# Fitting a nanobody around a phenylalanine

A phenylalanine on one strand of the target sits among side chains from the nanobody's framework and all three of its binding loops, the CDRs. That target is a DUF6966 domain-containing protein from Alteromonadales, possibly just one domain of it.

Target sequence: MFDDMLSEMIELLKKSGNEHWTNWFQIAYDFNQSGKASESYRKVLGAYGGMGSFNDVFWNLPETEFARLEYLKGEIWNYAKANV

Starting nanobody: QVQLQESGGGLVQAGGSLRLSCAASGQTLSTYTVGWFRQAPGKEREFVALIRWDGSITYYADSVQGRFTISRDNAETTVYLQMNSLKPEDTAVYYCAAKERGSEGYITTEIYWGQGTQVTVSS

Computed backbone of the complex, before any changes:
Amino acid sequence: MFDDMLSEMIELLKKSGNEHWTNWFQIAYDFNQSGKASESYRKVLGAYGGMGSFNDVFWNLPETEFARLEYLKGEIWNYAKANV
Amino acid sequence: QVQLQESGGGLVQAGGSLRLSCAASGQTLSTYTVGWFRQAPGKEREFVALIRWDGSITYYADSVQGRFTISRDNAETTVYLQMNSLKPEDTAVYYCAAKERGSEGYITTEIYWGQGTQVTVSS
């Protein structure tokens, strides 16, 4: 569920050409896969704060995929926030 | 809450130029990242360009890189899209969109869309 959402968002980030956030969320995914759930949640939440954050981006994607990425962005944050 | 108005669209010959404007009703866009999108007939709306809320970062779709320039005025009330070397393929309804800047510990998911302005590039 959480790892499925991360995996899907990472694929969309790759398609949009956003290497920075692709790598960021890959690290969060890797934490999750190695049983380090708290580290995964904290890494995720670190993307959504401060200047130049994940919140400050519009995606270079067609509207359907753009909308899907925005949905996953919200759901991933909600999950990480609730479980951290 | 944020109401956006686009202007500056119209009919132009291939190779020509237009400047689009995006303004919020009764407020500045100083805390908003603003983007331009377009929707050609029969296609999904697609990203064109963005300017980050602090003006420090701009991004362009590959199809417009080098021809379009996004900027904003010194008062931060209006965001512009300067479109040069226009091609028939640029024909679309152009929309501006605004997303409030992120802050620590909060998510920004809401995107405010304008109503769109038609750009038609004739060959």
């Amino acid at each position: 569920m959480f790892d499925d959402m991360l995996s899907e968002m990472i694929e969309l980030l790759k398609k949009s050409g956003n290497e920075h956030w692709t790598n960021w969320f890959q690290i969060a995914y890797d934490f999750n896969q190695s049983g380090k759930a708290s580290e995964s949640y904290r890494k995720v939440l670190g993307a959504y704060g401060g200047m130049g954050s994940f919140n400050d981006v519009f995606w270079n994607l067609p509207e359907t995929e753009f909308a899907r990425l925005e949905y996953l962005k919200g759901e991933i944050w909600n999950y990480a926030k609730a479980n951290v | 809450q944020v109401q956006l108005q686009e202007s500056g669209g119209g009919l132009v010959q291939a190779g020509g130029s237009l400047r689009l404007s995006c303004a919020a009703s009764g407020q500045t866009l100083s805390t908003y990242t603003v983007g331009w999108f377009r929707q050609a007939p029969g296609k999904e709306r697609e990203f064109v360009a963005l300017i980050r809320w602090d003006g420090s970062i701009t991004y362009y779709a590959d199809s417009v890189q080098g021809r379009f320039t996004i900027s904003r005025d010194n008062a931060e009330t209006t965001v512009y899209l300067q479109m040069n070397s226009l091609k028939p393929e640029d024909t679309a309804v152009y929309y501006c969109a605004a997303k409030e800047r992120g802050s620590e510990g909060y998510i920004t998911t809401e995107i405010y869309w304008g109503q769109g302005t038609q750009v038609t590039v004739s060959s």

None of these binders has been made or tested, so every structure and binding effect is a prediction. Numbering is sequential along each chain and follows no antibody scheme.

The phenylalanine is target Phe58, surrounded by binder Thr33, Phe37, Phe47, Leu50, Ala97, Lys99 and Ile111. Binder Glu44 and Arg45 meet a target helix at Glu63 and Thr64, while CDR3 runs along the target loop bearing Asn55 and Asp56. Each mutant is compared with the parent sequence, meaning the best design so far.

## 1. K99L

What happens if Lys99, in the binder's CDR3, becomes leucine?

Result: Predicted affinity falls. The lysine lies against target Phe58, hydrogen-bonds to the Val57 backbone and forms a salt bridge with Glu70, despite the positive target Lys73 nearby. Leucine offers only hydrocarbon, and the mutant has no reliable binding pose, which suggests that the polar tip matters.

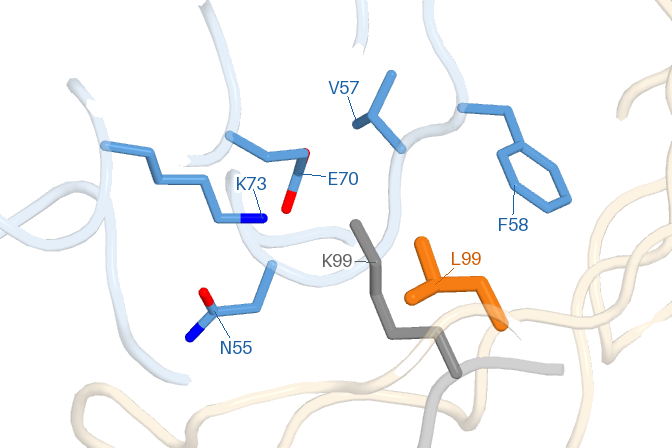
K99L near target Val57, Phe58 and Glu70, with the old side chain gray, the new one orange and target residues blue. In every panel, a dashed line is a polar contact in that particular model; the text goes by what most predictions agree on, which may be fewer bonds.

## 2. L50I

Does it matter whether the binder has leucine or isoleucine at position 50 in CDR2?

Result: Predicted affinity is about the same, and Leu50 stays. Leucine touches target Phe58, while isoleucine reaches Val57 too. However, binder Phe47 loses its contact with Phe58, so the gain and loss may cancel.

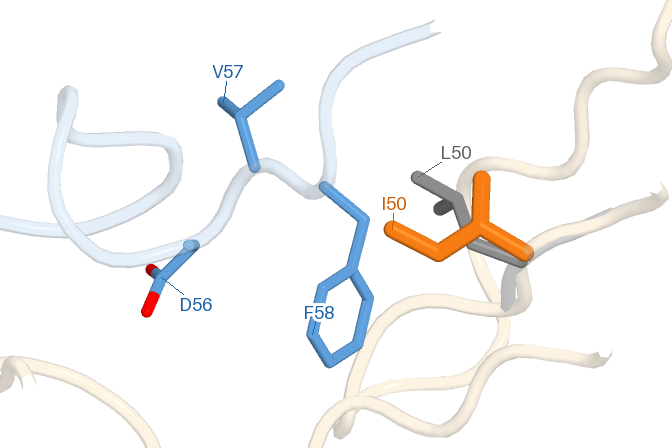
L50I beside target Asp56, Val57 and Phe58.

## 3. K99N

How does a polar, uncharged asparagine fare in place of binder Lys99?

Result: The mutant is predicted to bind worse. It cannot be placed on the target with confidence. Asparagine can donate hydrogen bonds, but it probably lacks the reach and charge with which lysine engages target Val57 and Glu70.

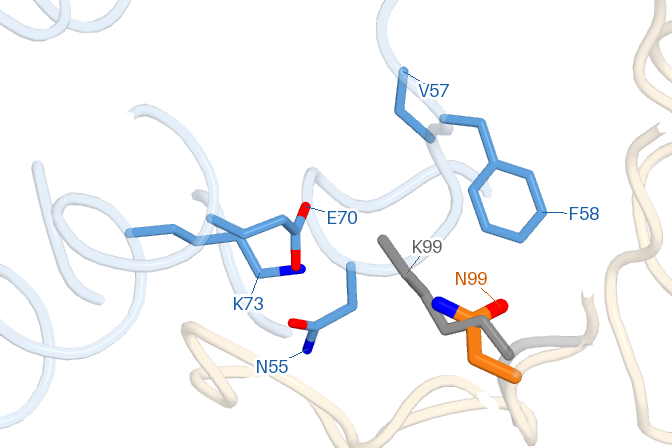
K99N with target Val57, Phe58, Glu70 and Lys73.

## 4. R101E

What follows from reversing a CDR3 charge, turning binder Arg101 into glutamate?

Result: This mutation is expected to hurt. Arginine only grazes target Asp56, yet with glutamate no dependable pose emerges. So faint a contact explains little, though repulsion from Asp56 or a change in loop shape is plausible.

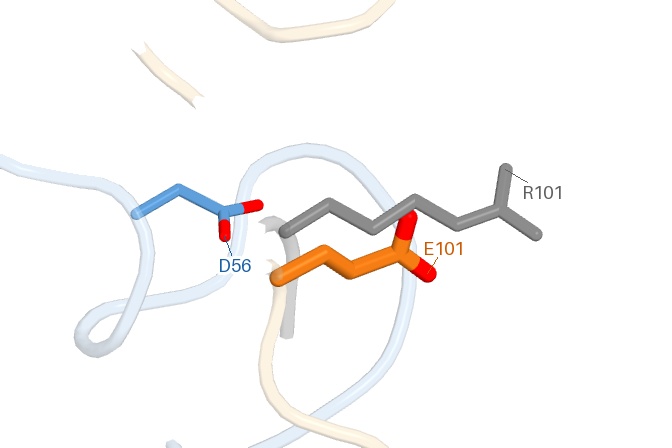
R101E alongside target Asp56.

## 5. K99G

What if binder Lys99 becomes glycine, which has no side chain?

Result: Predicted affinity falls. Nothing remains of the side chain that meets target Val57, Phe58 and Glu70, and the binding arrangement becomes uncertain. Any relief from repulsion by target Lys73 apparently fails to compensate.

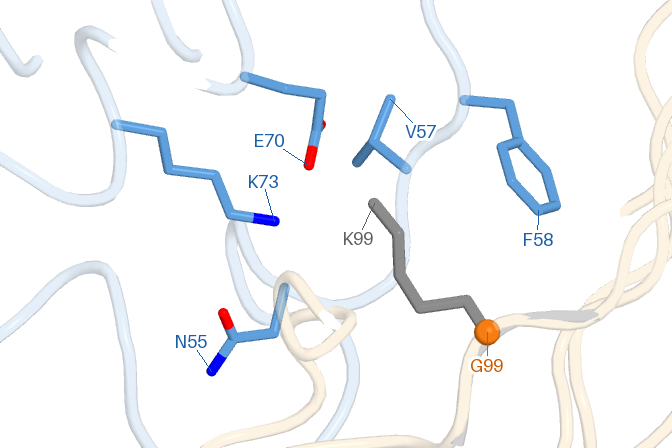
K99G amid target Val57, Phe58, Glu70 and Lys73.

## 6. K99R and I107P

How does the binder respond when CDR3 takes both arginine at 99 and proline at 107?

Result: It is predicted to bind better, and this mutant becomes the parent sequence. Arginine preserves lysine's interactions with target Val57, Phe58 and Glu70 and also rests against Asp56. Proline keeps isoleucine's contacts with target Tyr48 and Trp77 but leaves Lys73, which binder Thr108 now leans on.

Arginine spreads its positive charge over a broader hydrogen-bonding group, while proline restricts the backbone. Either could help, and because they arrive together, neither can take the credit alone.

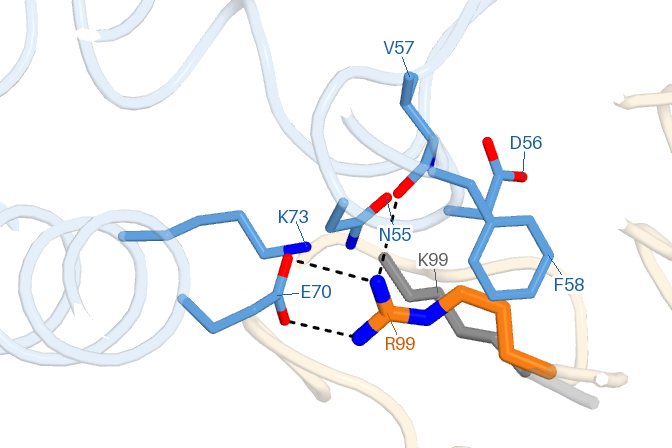
K99R with target Asp56, Val57, Phe58 and Glu70.

## 7. E104Q and I111L

What comes of changing Glu104 to glutamine and Ile111 to leucine, both in the binder's CDR3?

Result: Predicted binding hardly changes, so neither mutation is kept. Glu104 merely brushes target Tyr48 and Gly49, and glutamine finds no lasting partner. Leucine covers target Phe58 and Phe66 as isoleucine does, suggesting that either hydrophobic shape fits. Gains and losses elsewhere may offset each other: binder Arg52 meets target Asp56, for example, while binder Ala97 leaves target Phe58.

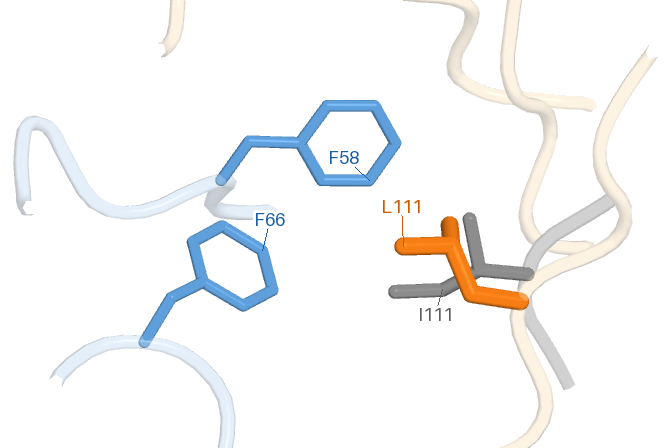
I111L next to target Phe58 and Phe66.

## 8. S103H

What does a histidine ring do in place of Ser103 in the binder's CDR3?

Result: Predicted affinity holds level, and serine stays. Its backbone hydrogen bond to target Asn55 gives way to glancing contacts along the same loop. Binder Gly105 and Tyr106 meanwhile engage target Trp77, perhaps making up the difference.

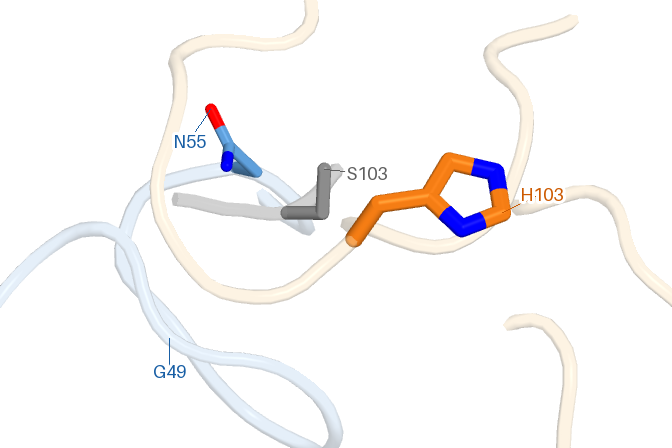
S103H near target Gly49 and Asn55.

## 9. T33V and G102T

Suppose binder Thr33 in CDR1 becomes valine while Gly102 in CDR3 becomes threonine: what changes?

Result: The pair is predicted to be roughly neutral and is set aside. Valine retains target Phe58 and also touches Asp56. Thr102 keeps glycine's backbone hydrogen bond to target Asp56, bonds to the Met51 backbone and rests on Asn55. Among other shifts, binder Trp53 loses its hydrogen bond to Asp56. New contacts do not guarantee a net gain.

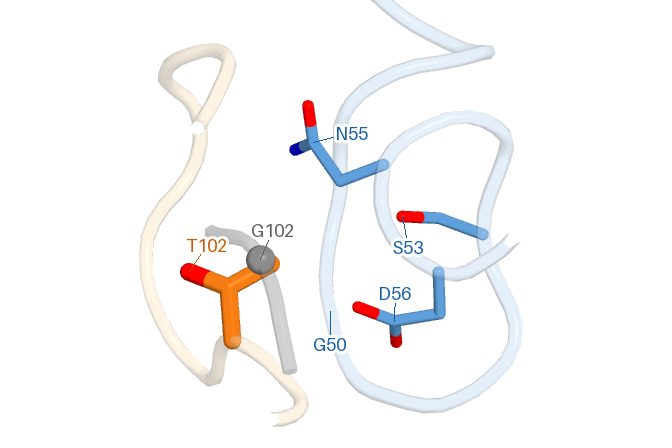
G102T with target Gly50, Ser53, Asn55 and Asp56.

## 10. R99Y

How does an aromatic tyrosine compare with arginine at binder position 99?

Result: Predicted affinity falls steeply. No convincing pose remains. Tyrosine could in principle stack against target Phe58, but it cannot replace the salt bridge to Glu70, and its rigid ring may fit poorly. Every uncharged replacement tried here fares worse, which points to a need for a long, positive side chain.

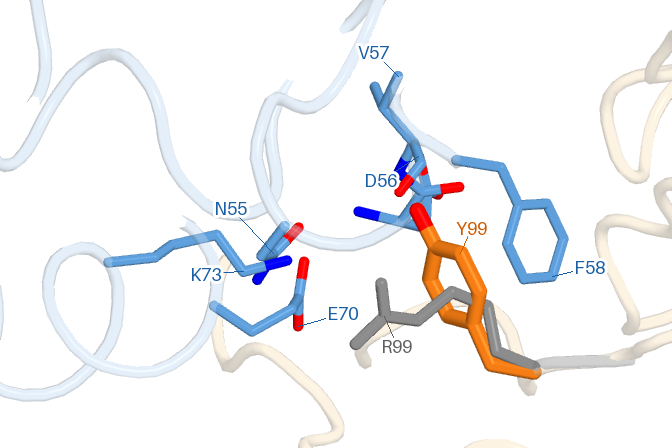
R99Y among target Asp56, Val57, Phe58 and Glu70.

## 11. P107G

What happens when the binder's rigid Pro107 becomes a flexible glycine?

Result: Predicted affinity rises, and Gly107 enters the parent sequence. Proline's packing against target Tyr48 and Trp77 disappears, and the glycine backbone hydrogen-bonds to target Lys73. Binder Arg52 and Trp53 settle against target Asp56, and binder Arg99 bonds to the target's Asn55 backbone. A freer CDR3 may let the rest of the interface seat better.

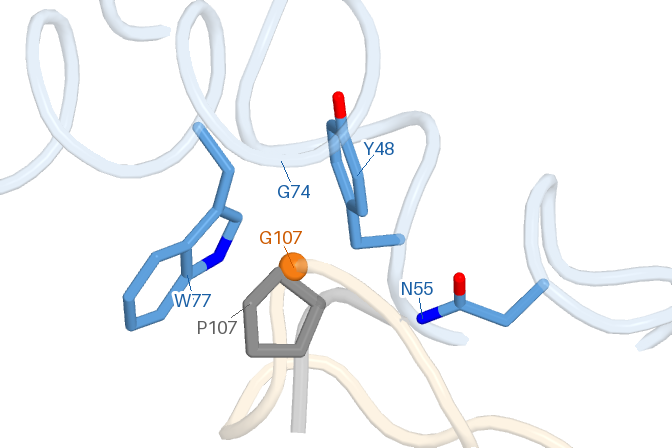
P107G near target Tyr48, Asn55, Gly74 and Trp77.

## 12. G107D

With the positive target Lys73 nearby, what does aspartate do at binder position 107?

Result: This mutant is predicted to bind far worse. No salt bridge appears: aspartate only skims target Asn55, and the backbone bond to Lys73 is gone. Binder Arg99 and Tyr106 also lose hydrogen bonds to Asn55. The charged side chain seems to force a different arrangement of the loop.

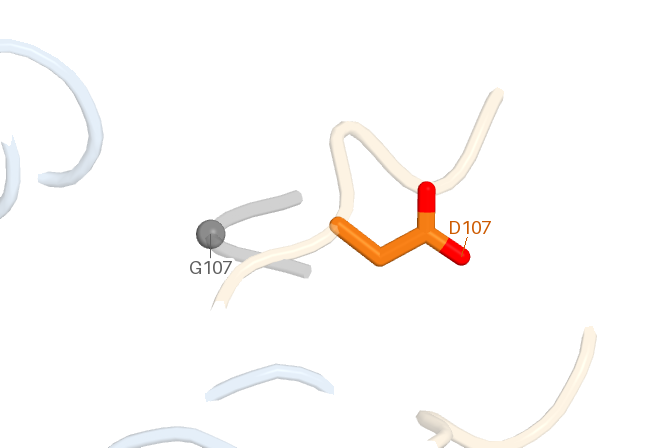
Close-up of the binder mutation G107D.

## 13. R101D

What about a short, acidic aspartate in place of binder Arg101?

Result: The mutation is expected to hurt badly. Arginine's light touch on target Asp56 is replaced by a complex with no trustworthy pose. Both acids tried here lower predicted affinity, consistent with repulsion from Asp56, although arginine could instead be supporting the shape of CDR3.

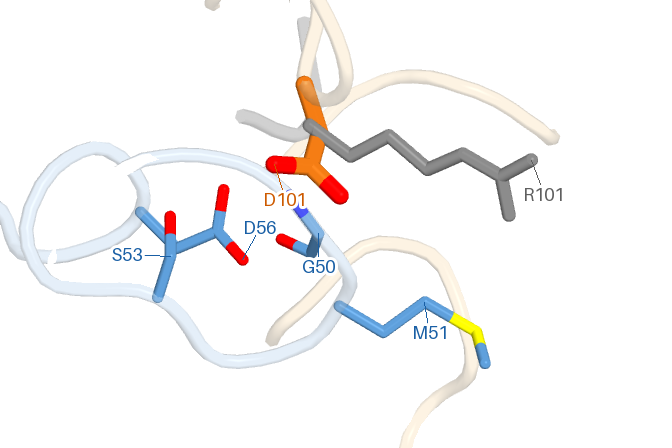
R101D with target Gly50, Met51, Ser53 and Asp56.

## 14. L50F

How does the interface take a phenylalanine in place of Leu50 in the binder's CDR2?

Result: Predicted affinity rises, and Phe50 is carried forward. The ring keeps leucine's contact with target Phe58 and extends to Val57. Isoleucine reaches both as well, but phenylalanine does so without parting binder Phe47 from Phe58. Its broad aromatic face probably fills this hydrophobic patch better.

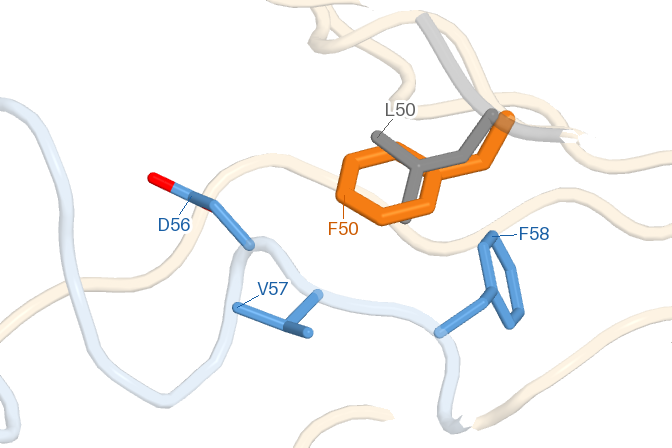
L50F beside target Asp56, Val57 and Phe58.

## 15. T109H

Does exchanging Thr109 for histidine in the binder's CDR3 make a difference?

Result: Little difference in binding is predicted, and the parent sequence stands. Both residues lie against target Asn55, so this contact appears tolerant of shape. Hydrogen bonds from binder Arg99 to target Asn55 and from binder Glu104 to target Trp77 drop out without evident cost.

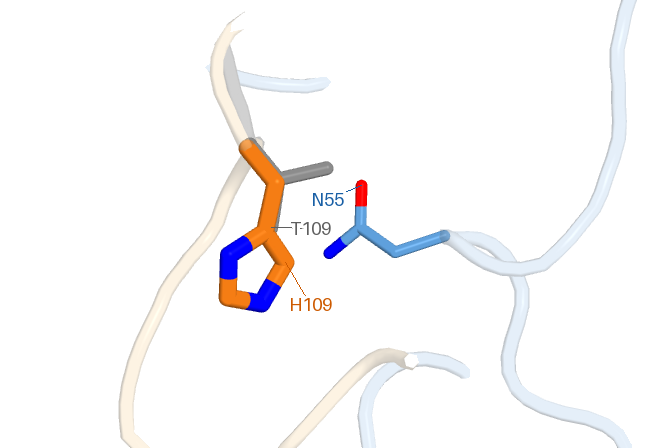
T109H next to target Asn55.

## 16. R52Q

What if Arg52 in the binder's CDR2 becomes a neutral glutamine?

Result: The mutant is predicted to bind worse. Arginine rests against target Asp56, whereas glutamine hydrogen-bonds to it. Meanwhile, CDR3 loses hydrogen bonds to target Tyr48, Asn55 and Lys73. Those losses, or the removal of positive charge beside an acid, may outweigh the new bond.

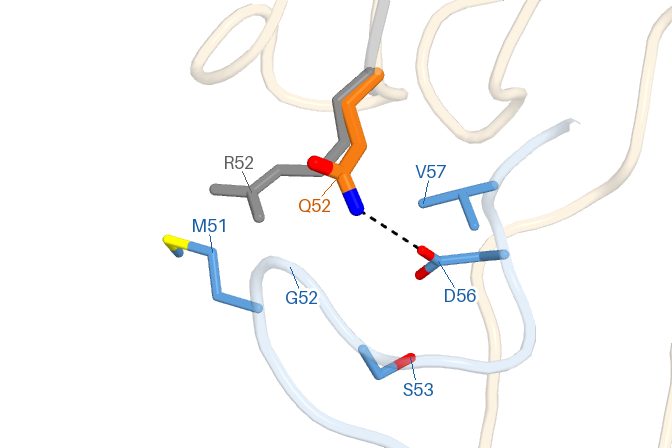
R52Q near target Met51, Ser53, Asp56 and Val57.

## 17. T33S

What is the effect of trimming a methyl group from binder Thr33 in CDR1, leaving serine?

Result: Predicted affinity stays about level, and threonine remains. Serine trades packing against target Phe58 for a hydrogen bond to the Asp56 backbone. Binder Phe47 also leaves Phe58, while binder Tyr59 bonds to that target residue's backbone. The exchanges seem to balance.

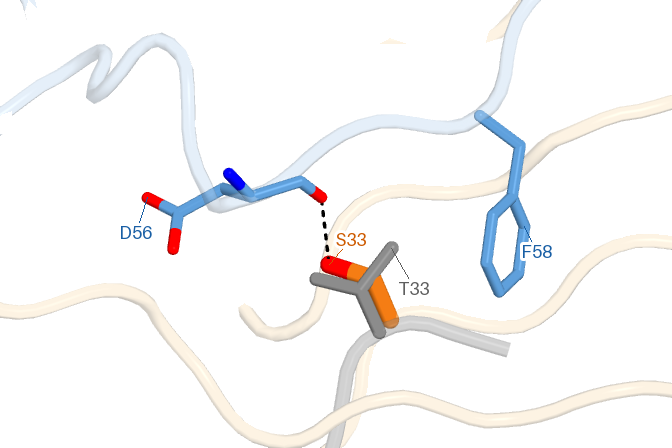
T33S with target Asp56 and Phe58.

## 18. G102D

How does aspartate fare in place of binder Gly102, whose backbone hydrogen-bonds to target Asp56?

Result: The mutation is expected to help, and it is kept. The bond to Asp56 survives. Aspartate also nestles against target Ser53 and Asn55, hydrogen-bonding to them and to the Gly49 backbone, while the backbones of binder residues 102 and 103 pair with target Gly50. Binder Glu104 and Gly107 give up backbone bonds in the process.

A short carboxylate accepts hydrogen bonds well, and it probably suits the donors of this loop better than the threonine tried alongside T33V.

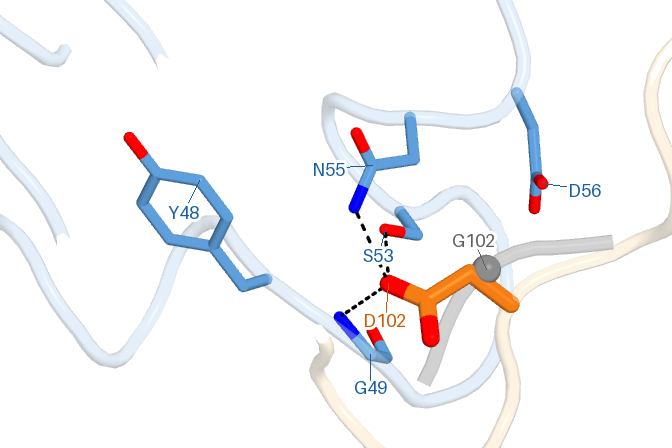
G102D among target Tyr48, Gly49, Ser53, Asn55 and Asp56.

## What does this target want from a binder?

The best design carries L50F, K99R, G102D and I107G, and it is predicted to bind far better than the starting nanobody.

Final sequence: QVQLQESGGGLVQAGGSLRLSCAASGQTLSTYTVGWFRQAPGKEREFVAFIRWDGSITYYADSVQGRFTISRDNAETTVYLQMNSLKPEDTAVYYCAARERDSEGYGTTEIYWGQGTQVTVSS

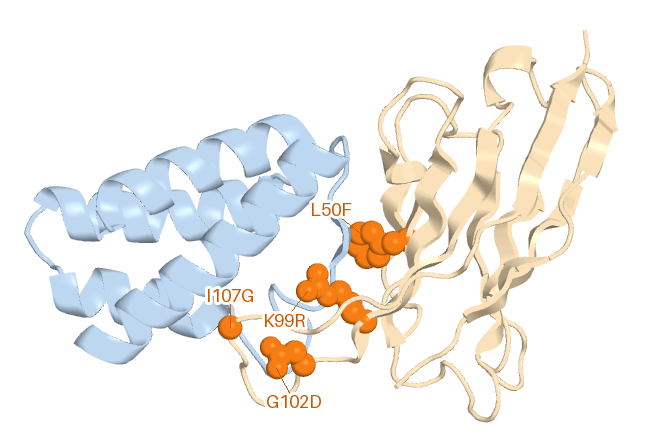
The whole final complex, with the target pale blue, the binder pale orange and side chains that differ from the start as orange spheres.

The predictions favor a hydrophobic, aromatic-rich cradle for target Phe58, built from binder Phe37, Phe47, Phe50 and Ile111 with Thr33 and Ala97. Beside it, they favor a long, positive side chain at binder position 99 that reaches target Glu70. Binder Glu44 and Arg45 hold the target helix at Glu63 and Thr64, although no mutant probes them.

Along the target's polar loop, the predictions favor binder Asp102 facing target Ser53 and Asn55, binder Arg52 beside target Asp56, and glycine at binder position 107. The substitutions tried at binder positions 33, 103, 104, 109 and 111 make little difference.

The binder changes to avoid are uncharged residues at 99, glutamine at 52, acids at 101 and aspartate at 107. Placement appears to matter more than overall charge, since the same aspartate is expected to hurt badly at 101 and to help at 102.